# Mutating a minibinder against a PqqA binding protein

The target was a PqqA binding protein from Alphaproteobacteria.

Target sequence: MNTAAAPAARRRMRVSEASVPTLARGAKLRFDETRQRWVLLVPERVMAPDEIAVEILQLCDGKRTVADVIDLLVEKYTAPREEIGADVIAMLQDLAESGFLVEAKS

Starting minibinder: NYRSDEEWLELYIELNAKDVPEDLKEEVLKAGREFLEAAKGDKKLISKLFEMIMEYIDEGKVEELIEKLKKGRKIIEEEGFEEAAEELEEEEQ

Backbone model:
């Protein structure tokens, strides 16, 4: 097969506040009991997200919108929504571009 | 931090298989090591190995994982890397 005849390319999720994100099937958030830290496992590497990134990913359950995630963080941390929202969207967009975050079905 | 593929295999099993009986974890480890040896550093096959570990264990399909790893190794040895990669991809469809 040649690349000119490839089927419609799988679109990378474009993250907005309306998006309903979840980790891709090949990405798992796990707690490493031996090292007492969270890790994000993907097929090619192990990543160590910081505490805020872990909290964001735990809220990305395929049922909440990004707006809901932002609102929950704003309530908890009392930081400016504009700052929290920008950081959340940027982090989630980076994961989506890497193929580790997807739009939940339906 | 640098890790060998075998060290990563052990870590992935440790982190995903907390509720799996020890004898089955040992079988996954053995089948996984044999798969890694046959794959000879091929990145696509190694990536597929870790993907299968995470997905099958999360779905409670540990015995199916063991069987799939054994089949994959045999295909690598008998038919080569490209054929094994294609076979493992097709079963996901």
């Amino acid at each position: 097969m040649n690349t000119a005849a490839a089927p419609a390319a799988r679109r990378r999720m474009r993250v907005s506040e309306a998006s309903v994100p979840t980790l891709a099937r090949g990405a798992k958030l796990r707690f490493d009991e031996t090292r007492q830290r969270w890790v994000l496992l993907v097929p090619e590497r192990v990543m160590a997200p910081d505490e805020i990134a872990v909290e964001i990913l735990q809220l990305c359950d395929g049922k909440r919108t990004v707006a809901d995630v932002i609102d929950l963080l704003v309530e908890k941390y009392t930081a400016p929504r504009e700052e929290i929202g920008a950081d959340v969207i940027a982090m989630l967009q980076d994961l989506a571009e890497s193929g580790f975050l997807v739009e939940a079905k339906s | 931090n640098y890790r060998s593929d075998e060290e990563w295999l052990e870590l992935y099993i440790e982190l995903n298989a907390k509720d799996v009986p020890e004898d089955l974890k040992e079988e996954v480890l053995k089948a996984g090591r044999e798969f890694l040896e046959a794959a000879k550093g091929d990145k696509k096959l190694i990536s597929k190995l870790f993907e299968m570990i995470m997905e099958y264990i999360d779905e409670g399909k540990v015995e199916e994982l063991i069987e799939k790893l054994k089949k994959g190794r045999k295909i690598i040895e008998e038919e080569g890397f490209e054929e094994a990669a294609e076979e493992l991809e097709e079963e996901e469809q």

Every structure and binding outcome here was computed, and none was measured.

## Step 1: p.Asp58His

Due to p.Asp58His, the predicted interaction was undermined. Asp58, on the binder's third helix, had formed salt bridges with target Lys28 and Arg30, and the histidine variant could not be placed reliably. A mostly neutral ring was probably a poor substitute for a carboxylate beside those positive charges. The starting design remained the template for further mutations.

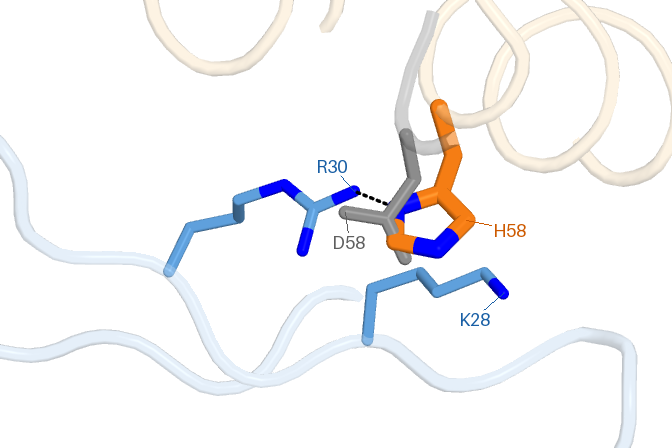
p.Asp58His beside target Lys28 and Arg30, with the old side chain gray, the new one orange and target residues blue. The close-ups each come from a single predicted structure, whose polar contacts are dashed; some don't hold up in repeat predictions, and the text doesn't count them.

## Step 2: p.Leu11Ile + p.Glu14Leu + p.Lys18Leu

With p.Leu11Ile + p.Glu14Leu + p.Lys18Leu, binding was modelled as looser than the template's. On the binder's first helix, Leu11 had grazed the target and Glu14 had hydrogen-bonded to target Thr34, while loop residue Lys18 had bonded to the backbone of target Phe31. No convincing complex emerged, perhaps because leucine side chains cannot make such hydrogen bonds.

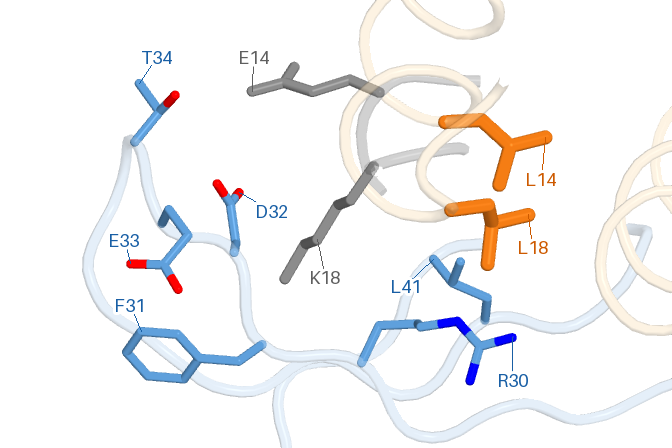
p.Glu14Leu and p.Lys18Leu overlaid on the template's pose, near target Phe31, Asp32 and Thr34.

## Step 3: p.Leu11Ile + p.Ser47Ile

If tested, p.Leu11Ile + p.Ser47Ile was expected to come out behind the template. Binder Leu11 had only brushed target Asp32, Arg35 and Val46, as binder Ser47 had target Pro43 and Glu44. Such light contacts did little to explain why the binding mode became uncertain, though beta-branched isoleucine may have fitted these helical sites awkwardly.

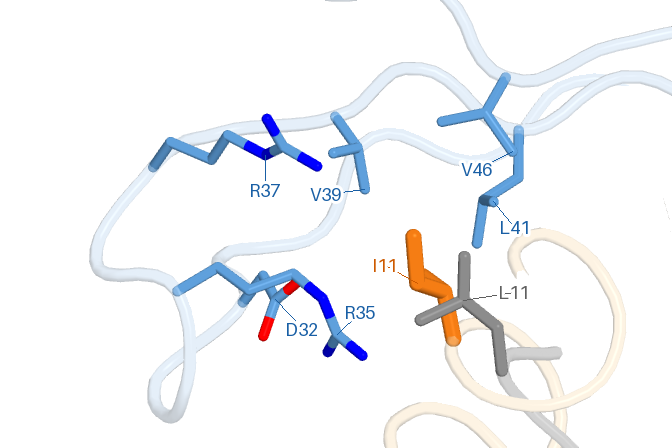
p.Leu11Ile near target Asp32, Arg35 and Val46.

## Step 4: p.Leu15Met + p.Asn16Asp + p.Lys18Val + p.Asp58Tyr

Once p.Leu15Met + p.Asn16Asp + p.Lys18Val + p.Asp58Tyr was introduced, the computed interaction weakened. Binder Leu15 had rested against target Arg30, Asp32 and Leu41, and binder Asn16 had hydrogen-bonded to that same arginine. With binder Lys18 and Asp58 also replaced, no dependable fit was found. Disturbing the partners of target Arg30 together was a plausible cause.

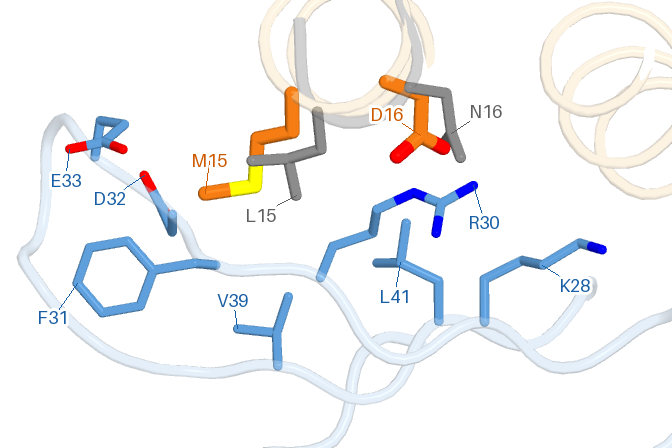
p.Leu15Met and p.Asn16Asp overlaid on the template's pose, near target Arg30, Asp32 and Leu41.

## Step 5: p.Tyr12His + p.Glu14Arg + p.Leu15Asn

The combination p.Tyr12His + p.Glu14Arg + p.Leu15Asn left a weaker predicted binder, with no clear position on the target. Binder Tyr12 had lain against target Leu41, Val42 and Val46 and hydrogen-bonded to the backbone at Val42 and Arg45. Arginine at binder position 14 removed a like-charge pairing with target Asp32, but polar replacements at 12 and 15 probably cost hydrophobic packing.

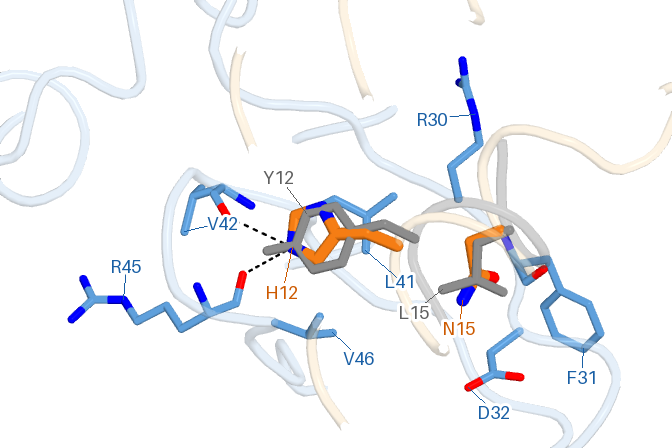
p.Tyr12His and p.Leu15Asn near target Arg30, Leu41 and Val46.

## Step 6: p.Glu14Asp + p.Asn16Arg + p.Glu51Ala

Placed in the template, p.Glu14Asp + p.Asn16Arg + p.Glu51Ala seemed unfavorable to predicted binding, and the complex was poorly defined. Binder Asn16, a hydrogen-bond partner of target Arg30, became a positive residue that may have repelled it. The shorter side chains at binder positions 14 and 51 may also have fallen short of target Thr34 and Pro43, respectively.

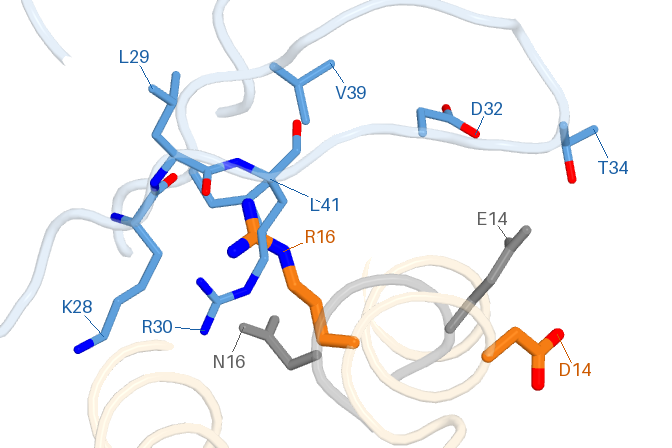
p.Glu14Asp and p.Asn16Arg overlaid on the template's pose, near target Arg30, Asp32 and Thr34.

## Step 7: p.Arg3Ile + p.Trp8Leu + p.Tyr12Gln + p.Ser47Ile

Due to p.Arg3Ile + p.Trp8Leu + p.Tyr12Gln + p.Ser47Ile, the modelled interaction suffered, and no trustworthy arrangement appeared. In the binder, Arg3 had sat near the like charge of target Arg35, Trp8 had lacked a consistent partner, and Ser47 had made only glancing contact. Losing Tyr12's packing was therefore a natural suspect, though this step did not isolate it.

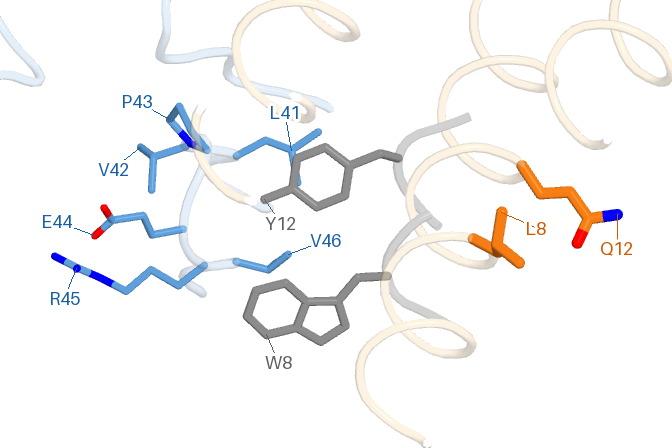
p.Trp8Leu and p.Tyr12Gln overlaid on the template's pose, near target Val42, Arg45 and Val46.

## Step 8: p.Ser47Lys

With p.Ser47Lys, predicted binding was about on par with the template's. The longer lysine reached from the binder's third helix to lie against target Pro43 and Glu44, which serine had only skimmed. The extra contact brought no evident benefit, and the mutation was not kept.

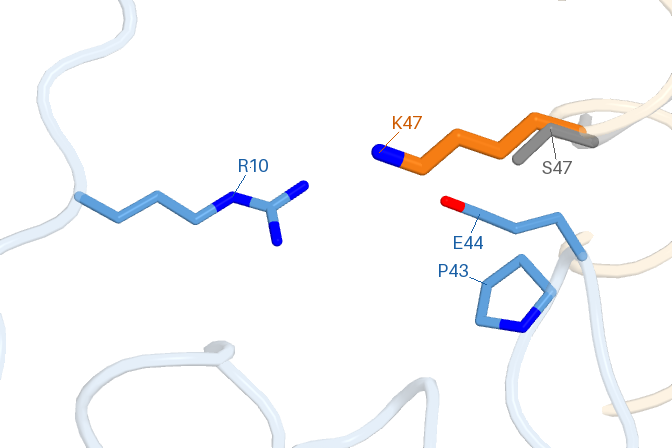
p.Ser47Lys near target Arg10, Pro43 and Glu44.

## Step 9: p.Arg3Lys + p.Phe50Val + p.Glu51Asp + p.Asp58Leu

In a test, p.Arg3Lys + p.Phe50Val + p.Glu51Asp + p.Asp58Leu was expected to trail the template. Binder position 3 kept its charge, but Phe50 and Glu51, which had leaned on target Pro43, both shrank. Leucine also could not reproduce Asp58's salt bridges to target Lys28 and Arg30. Either change might have explained the variant's doubtful placement.

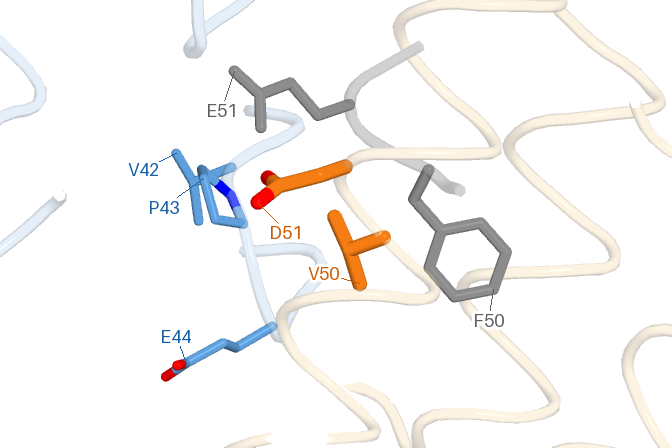
p.Phe50Val and p.Glu51Asp near target Val42, Pro43 and Glu44.

## Step 10: p.Tyr12Trp

Once p.Tyr12Trp was introduced, the predicted interaction weakened, and the binder had no settled orientation. Aromatic character alone was evidently insufficient at this first-helix position. The larger indole may have been too bulky for the space tyrosine had occupied against target Leu41, Val42 and Val46.

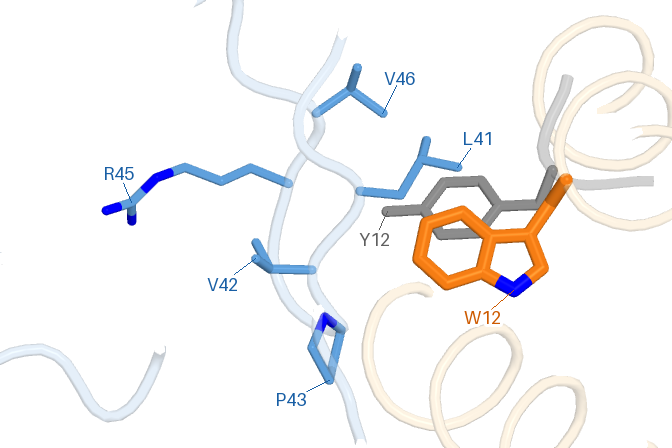
p.Tyr12Trp near target Leu41, Val42 and Val46.

## Step 11: p.Trp8Leu + p.Lys40Arg

The pair p.Trp8Leu + p.Lys40Arg left a stronger predicted binder, which became the template. Binder Leu8 lightly touched target Val46, whereas tryptophan had made no lasting contact, and binder Met54 gained packing against target Gly26. The binder's loop position 40 had no regular partner before or after. A smaller residue at 8 may have let the binder settle better, but neither mutation was tried alone.

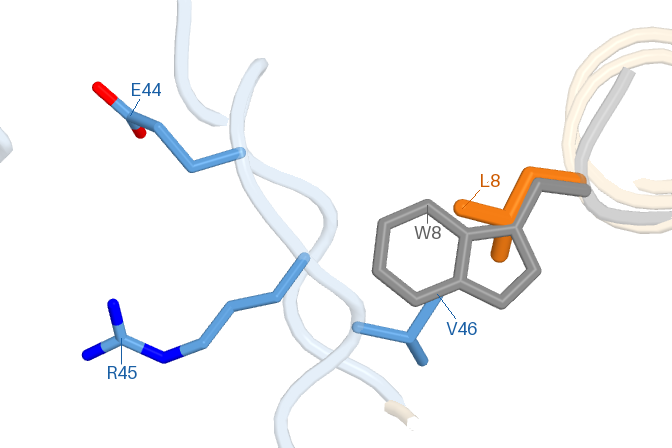
p.Trp8Leu near target Glu44, Arg45 and Val46.

## Step 12: p.Tyr12Ile + p.Leu15Tyr + p.Asp58Gln

In the new template, p.Tyr12Ile + p.Leu15Tyr + p.Asp58Gln seemed highly unfavorable to modelled binding, yielding no credible complex. Isoleucine lacked binder Tyr12's hydrogen-bonding hydroxyl, tyrosine at 15 may have crowded target Arg30 and Leu41, and glutamine removed the charge facing target Lys28 and Arg30. Their shares of the loss could not be separated.

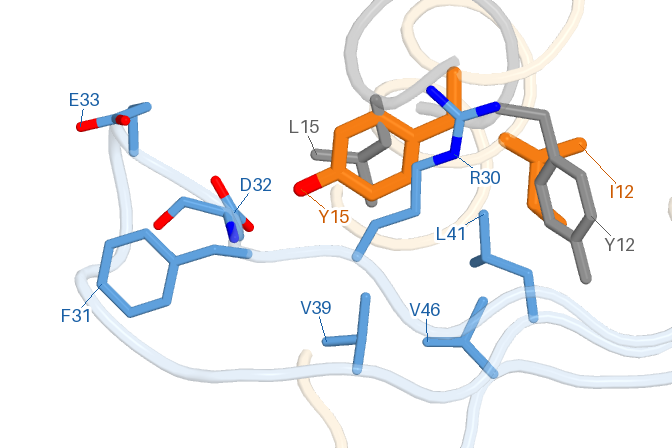
p.Tyr12Ile and p.Leu15Tyr near target Arg30, Leu41 and Val46.

## Step 13: p.Asn1Thr + p.Leu15Asp + p.Glu55Tyr + p.Glu59Gln

Due to p.Asn1Thr + p.Leu15Asp + p.Glu55Tyr + p.Glu59Gln, the predicted interaction was severely undermined and its geometry unresolved. Binder Asn1 had made no stable contact, but Glu55 and Glu59 had formed salt bridges with target Arg25, which neutral replacements could not maintain. Aspartate at binder position 15 probably also traded hydrophobic packing for repulsion from target Asp32.

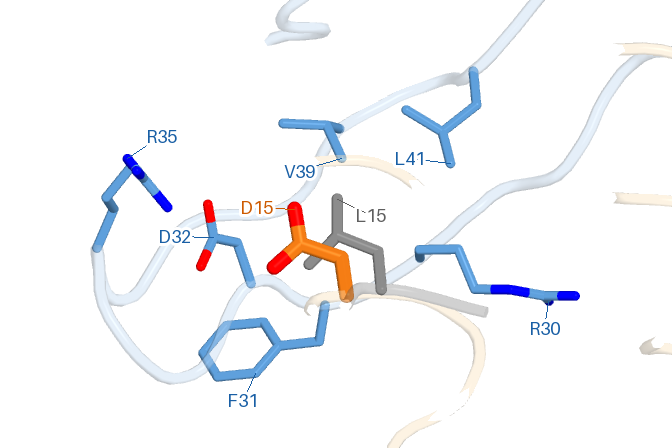
p.Leu15Asp overlaid on the template's pose, near target Arg30, Asp32 and Leu41.

## Step 14: p.Tyr12Trp + p.Glu55Lys + p.Asp58Glu

With p.Tyr12Trp + p.Glu55Lys + p.Asp58Glu, binding was computed to be far looser than the template's, without a reliable bound structure. The tryptophan had already fared poorly alone. Lysine at binder position 55 probably added repulsion from target Arg25, while glutamate at 58 kept the charge but changed its reach toward target Lys28 and Arg30.

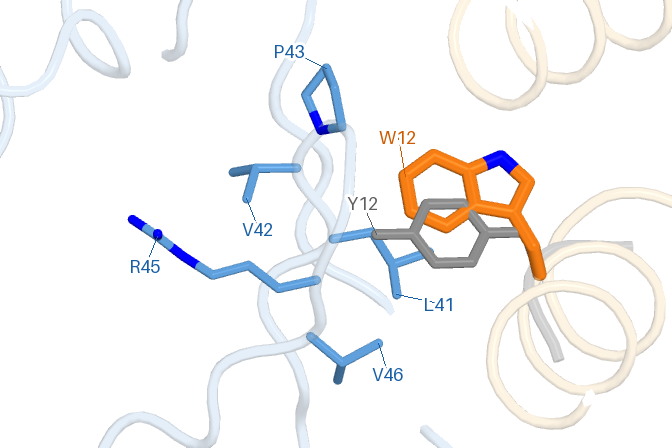
p.Tyr12Trp near target Leu41, Val42 and Arg45.

## Step 15: p.Glu92Leu

If tested, p.Glu92Leu was expected to come out ahead of the template, and it was carried forward. Glu92, on the binder's fifth helix, had made no persistent contact, whereas Leu92 formed a backbone hydrogen bond with target Arg25. Leucine's side chain cannot make that bond, so its effect was presumably indirect, perhaps a shift in the helix end.

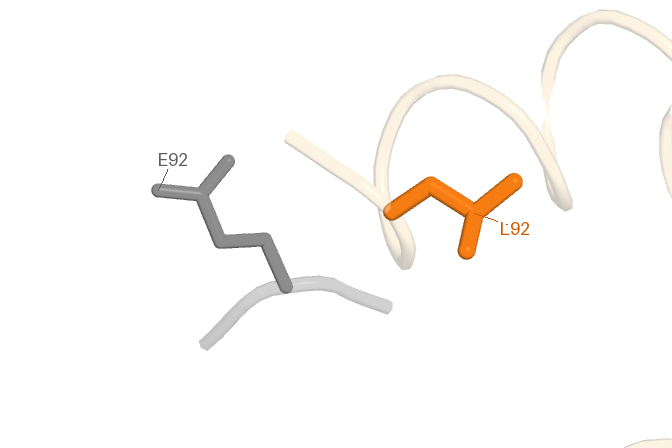
p.Glu92Leu with the old binder overlaid on the new pose and no target residue close enough to be drawn.

## Step 16: p.Arg3Met + p.Leu11Tyr + p.Leu49Met + p.Phe50Met

Once p.Arg3Met + p.Leu11Tyr + p.Leu49Met + p.Phe50Met was introduced, the modelled interaction strengthened, giving a new template. Binder Tyr11 pressed against target Asp32 and Val46, which leucine had merely grazed, and hydrogen-bonded to the aspartate. A ring tipped with a hydroxyl plausibly suited this mixed surface, although it was not tested alone.

Binder Met3 brushed target Val46, whereas arginine had by then lacked a steady partner. Binder Met50 kept phenylalanine's contact with target Pro43, and position 49 stayed out of the interface.

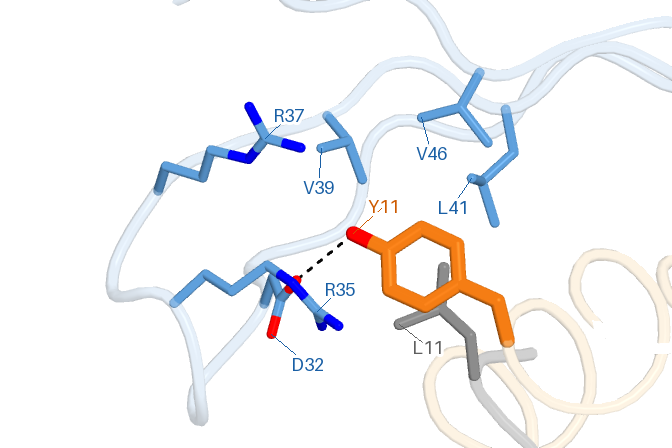
p.Leu11Tyr near target Asp32, Leu41 and Val46.

## Step 17: p.Tyr11Leu + p.Met50Phe

The double reversal p.Tyr11Leu + p.Met50Phe left a far weaker predicted binder and was discarded. Binder Leu11 lost the hydrogen bond to target Asp32 and returned to marginal contacts, while binder Phe50 lay against target Pro43 and Glu44. That pointed to tyrosine as the larger loss, without excluding a role for methionine.

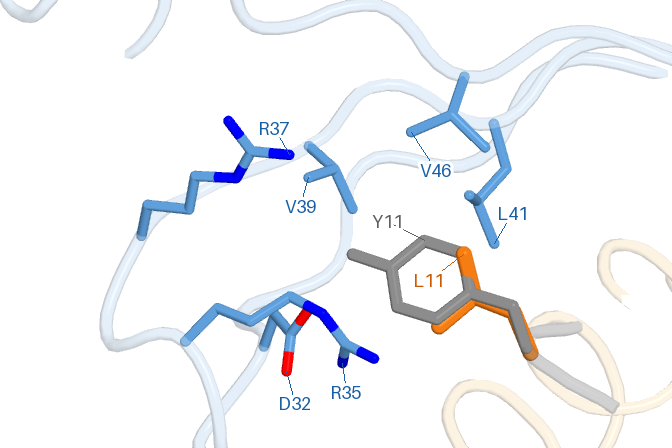
p.Tyr11Leu near target Asp32, Arg35 and Val46.

## Step 18: p.Tyr12Ile + p.Leu69Ile + p.Glu91Ala

Placed in the template, p.Tyr12Ile + p.Leu69Ile + p.Glu91Ala seemed favorable to predicted binding and was kept. Binder Ile12 gave up tyrosine's packing and hydrogen bonds for a faint touch on target Val42, and binder positions 69 and 91 had no regular contacts before or after. Binder Leu8 gained packing against target Glu44, while binder Met54 lost it at target Gly26.

These contacts did not explain the gain. Binder Tyr11, absent in step 12, may have made its neighbor's ring dispensable.

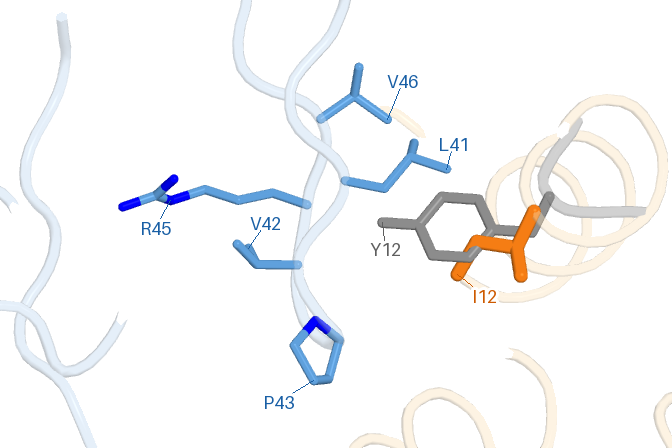
p.Tyr12Ile near target Leu41, Val42 and Val46.

## What this target wanted from a binder

Step 18 gave the best design overall, predicted to bind far better than the start.

Final sequence: NYMSDEELLEYIIELNAKDVPEDLKEEVLKAGREFLEAARGDKKLISKMMEMIMEYIDEGKVEELIEKIKKGRKIIEEEGFEEAAEELEEALQ

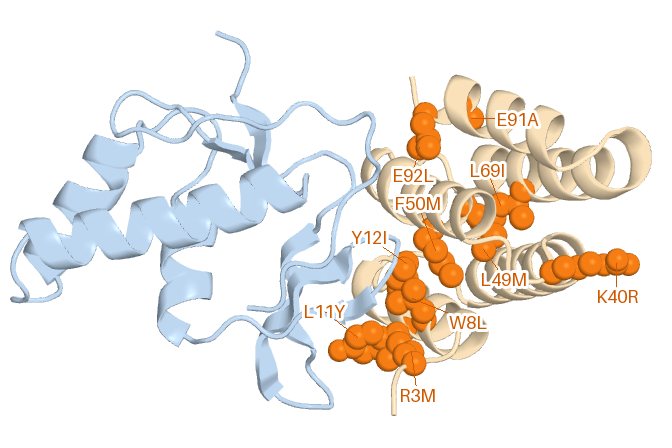
The final complex, with the target pale blue, the binder pale orange and side chains that differ from the start as orange spheres.

The predictions favored acidic residues on the binder's third helix facing the target's basic patch: Asp58 opposite Lys28 and Arg30, and Glu55 and Glu59 opposite Arg25. Nearby, binder Met50, Glu51 and Met54 supplied long side chains around target Pro43, with Met54 also covering target Lys28, Leu41 and Val42. Leucine at binder position 92 was the only improvement shown by a lone mutation.

On the binder's first helix, they favored Tyr11 spanning target Asp32, Leu41 and Val46, hydrophobic Leu15 beside it, and modest aliphatic residues at 8 and 12, the latter only with Tyr11 present. Polar binder residues Asn16 and Lys18 supplied hydrogen bonds to target Arg30 and the backbone of Phe31, respectively.

The predictions disfavored tryptophan at binder position 12 and histidine at 58, each tried alone. Combined mutations also argued, less directly, against polar residues at 15, isoleucine at 11, positive charge at 16 or 55, and neutralizing the acids that faced the basic patch.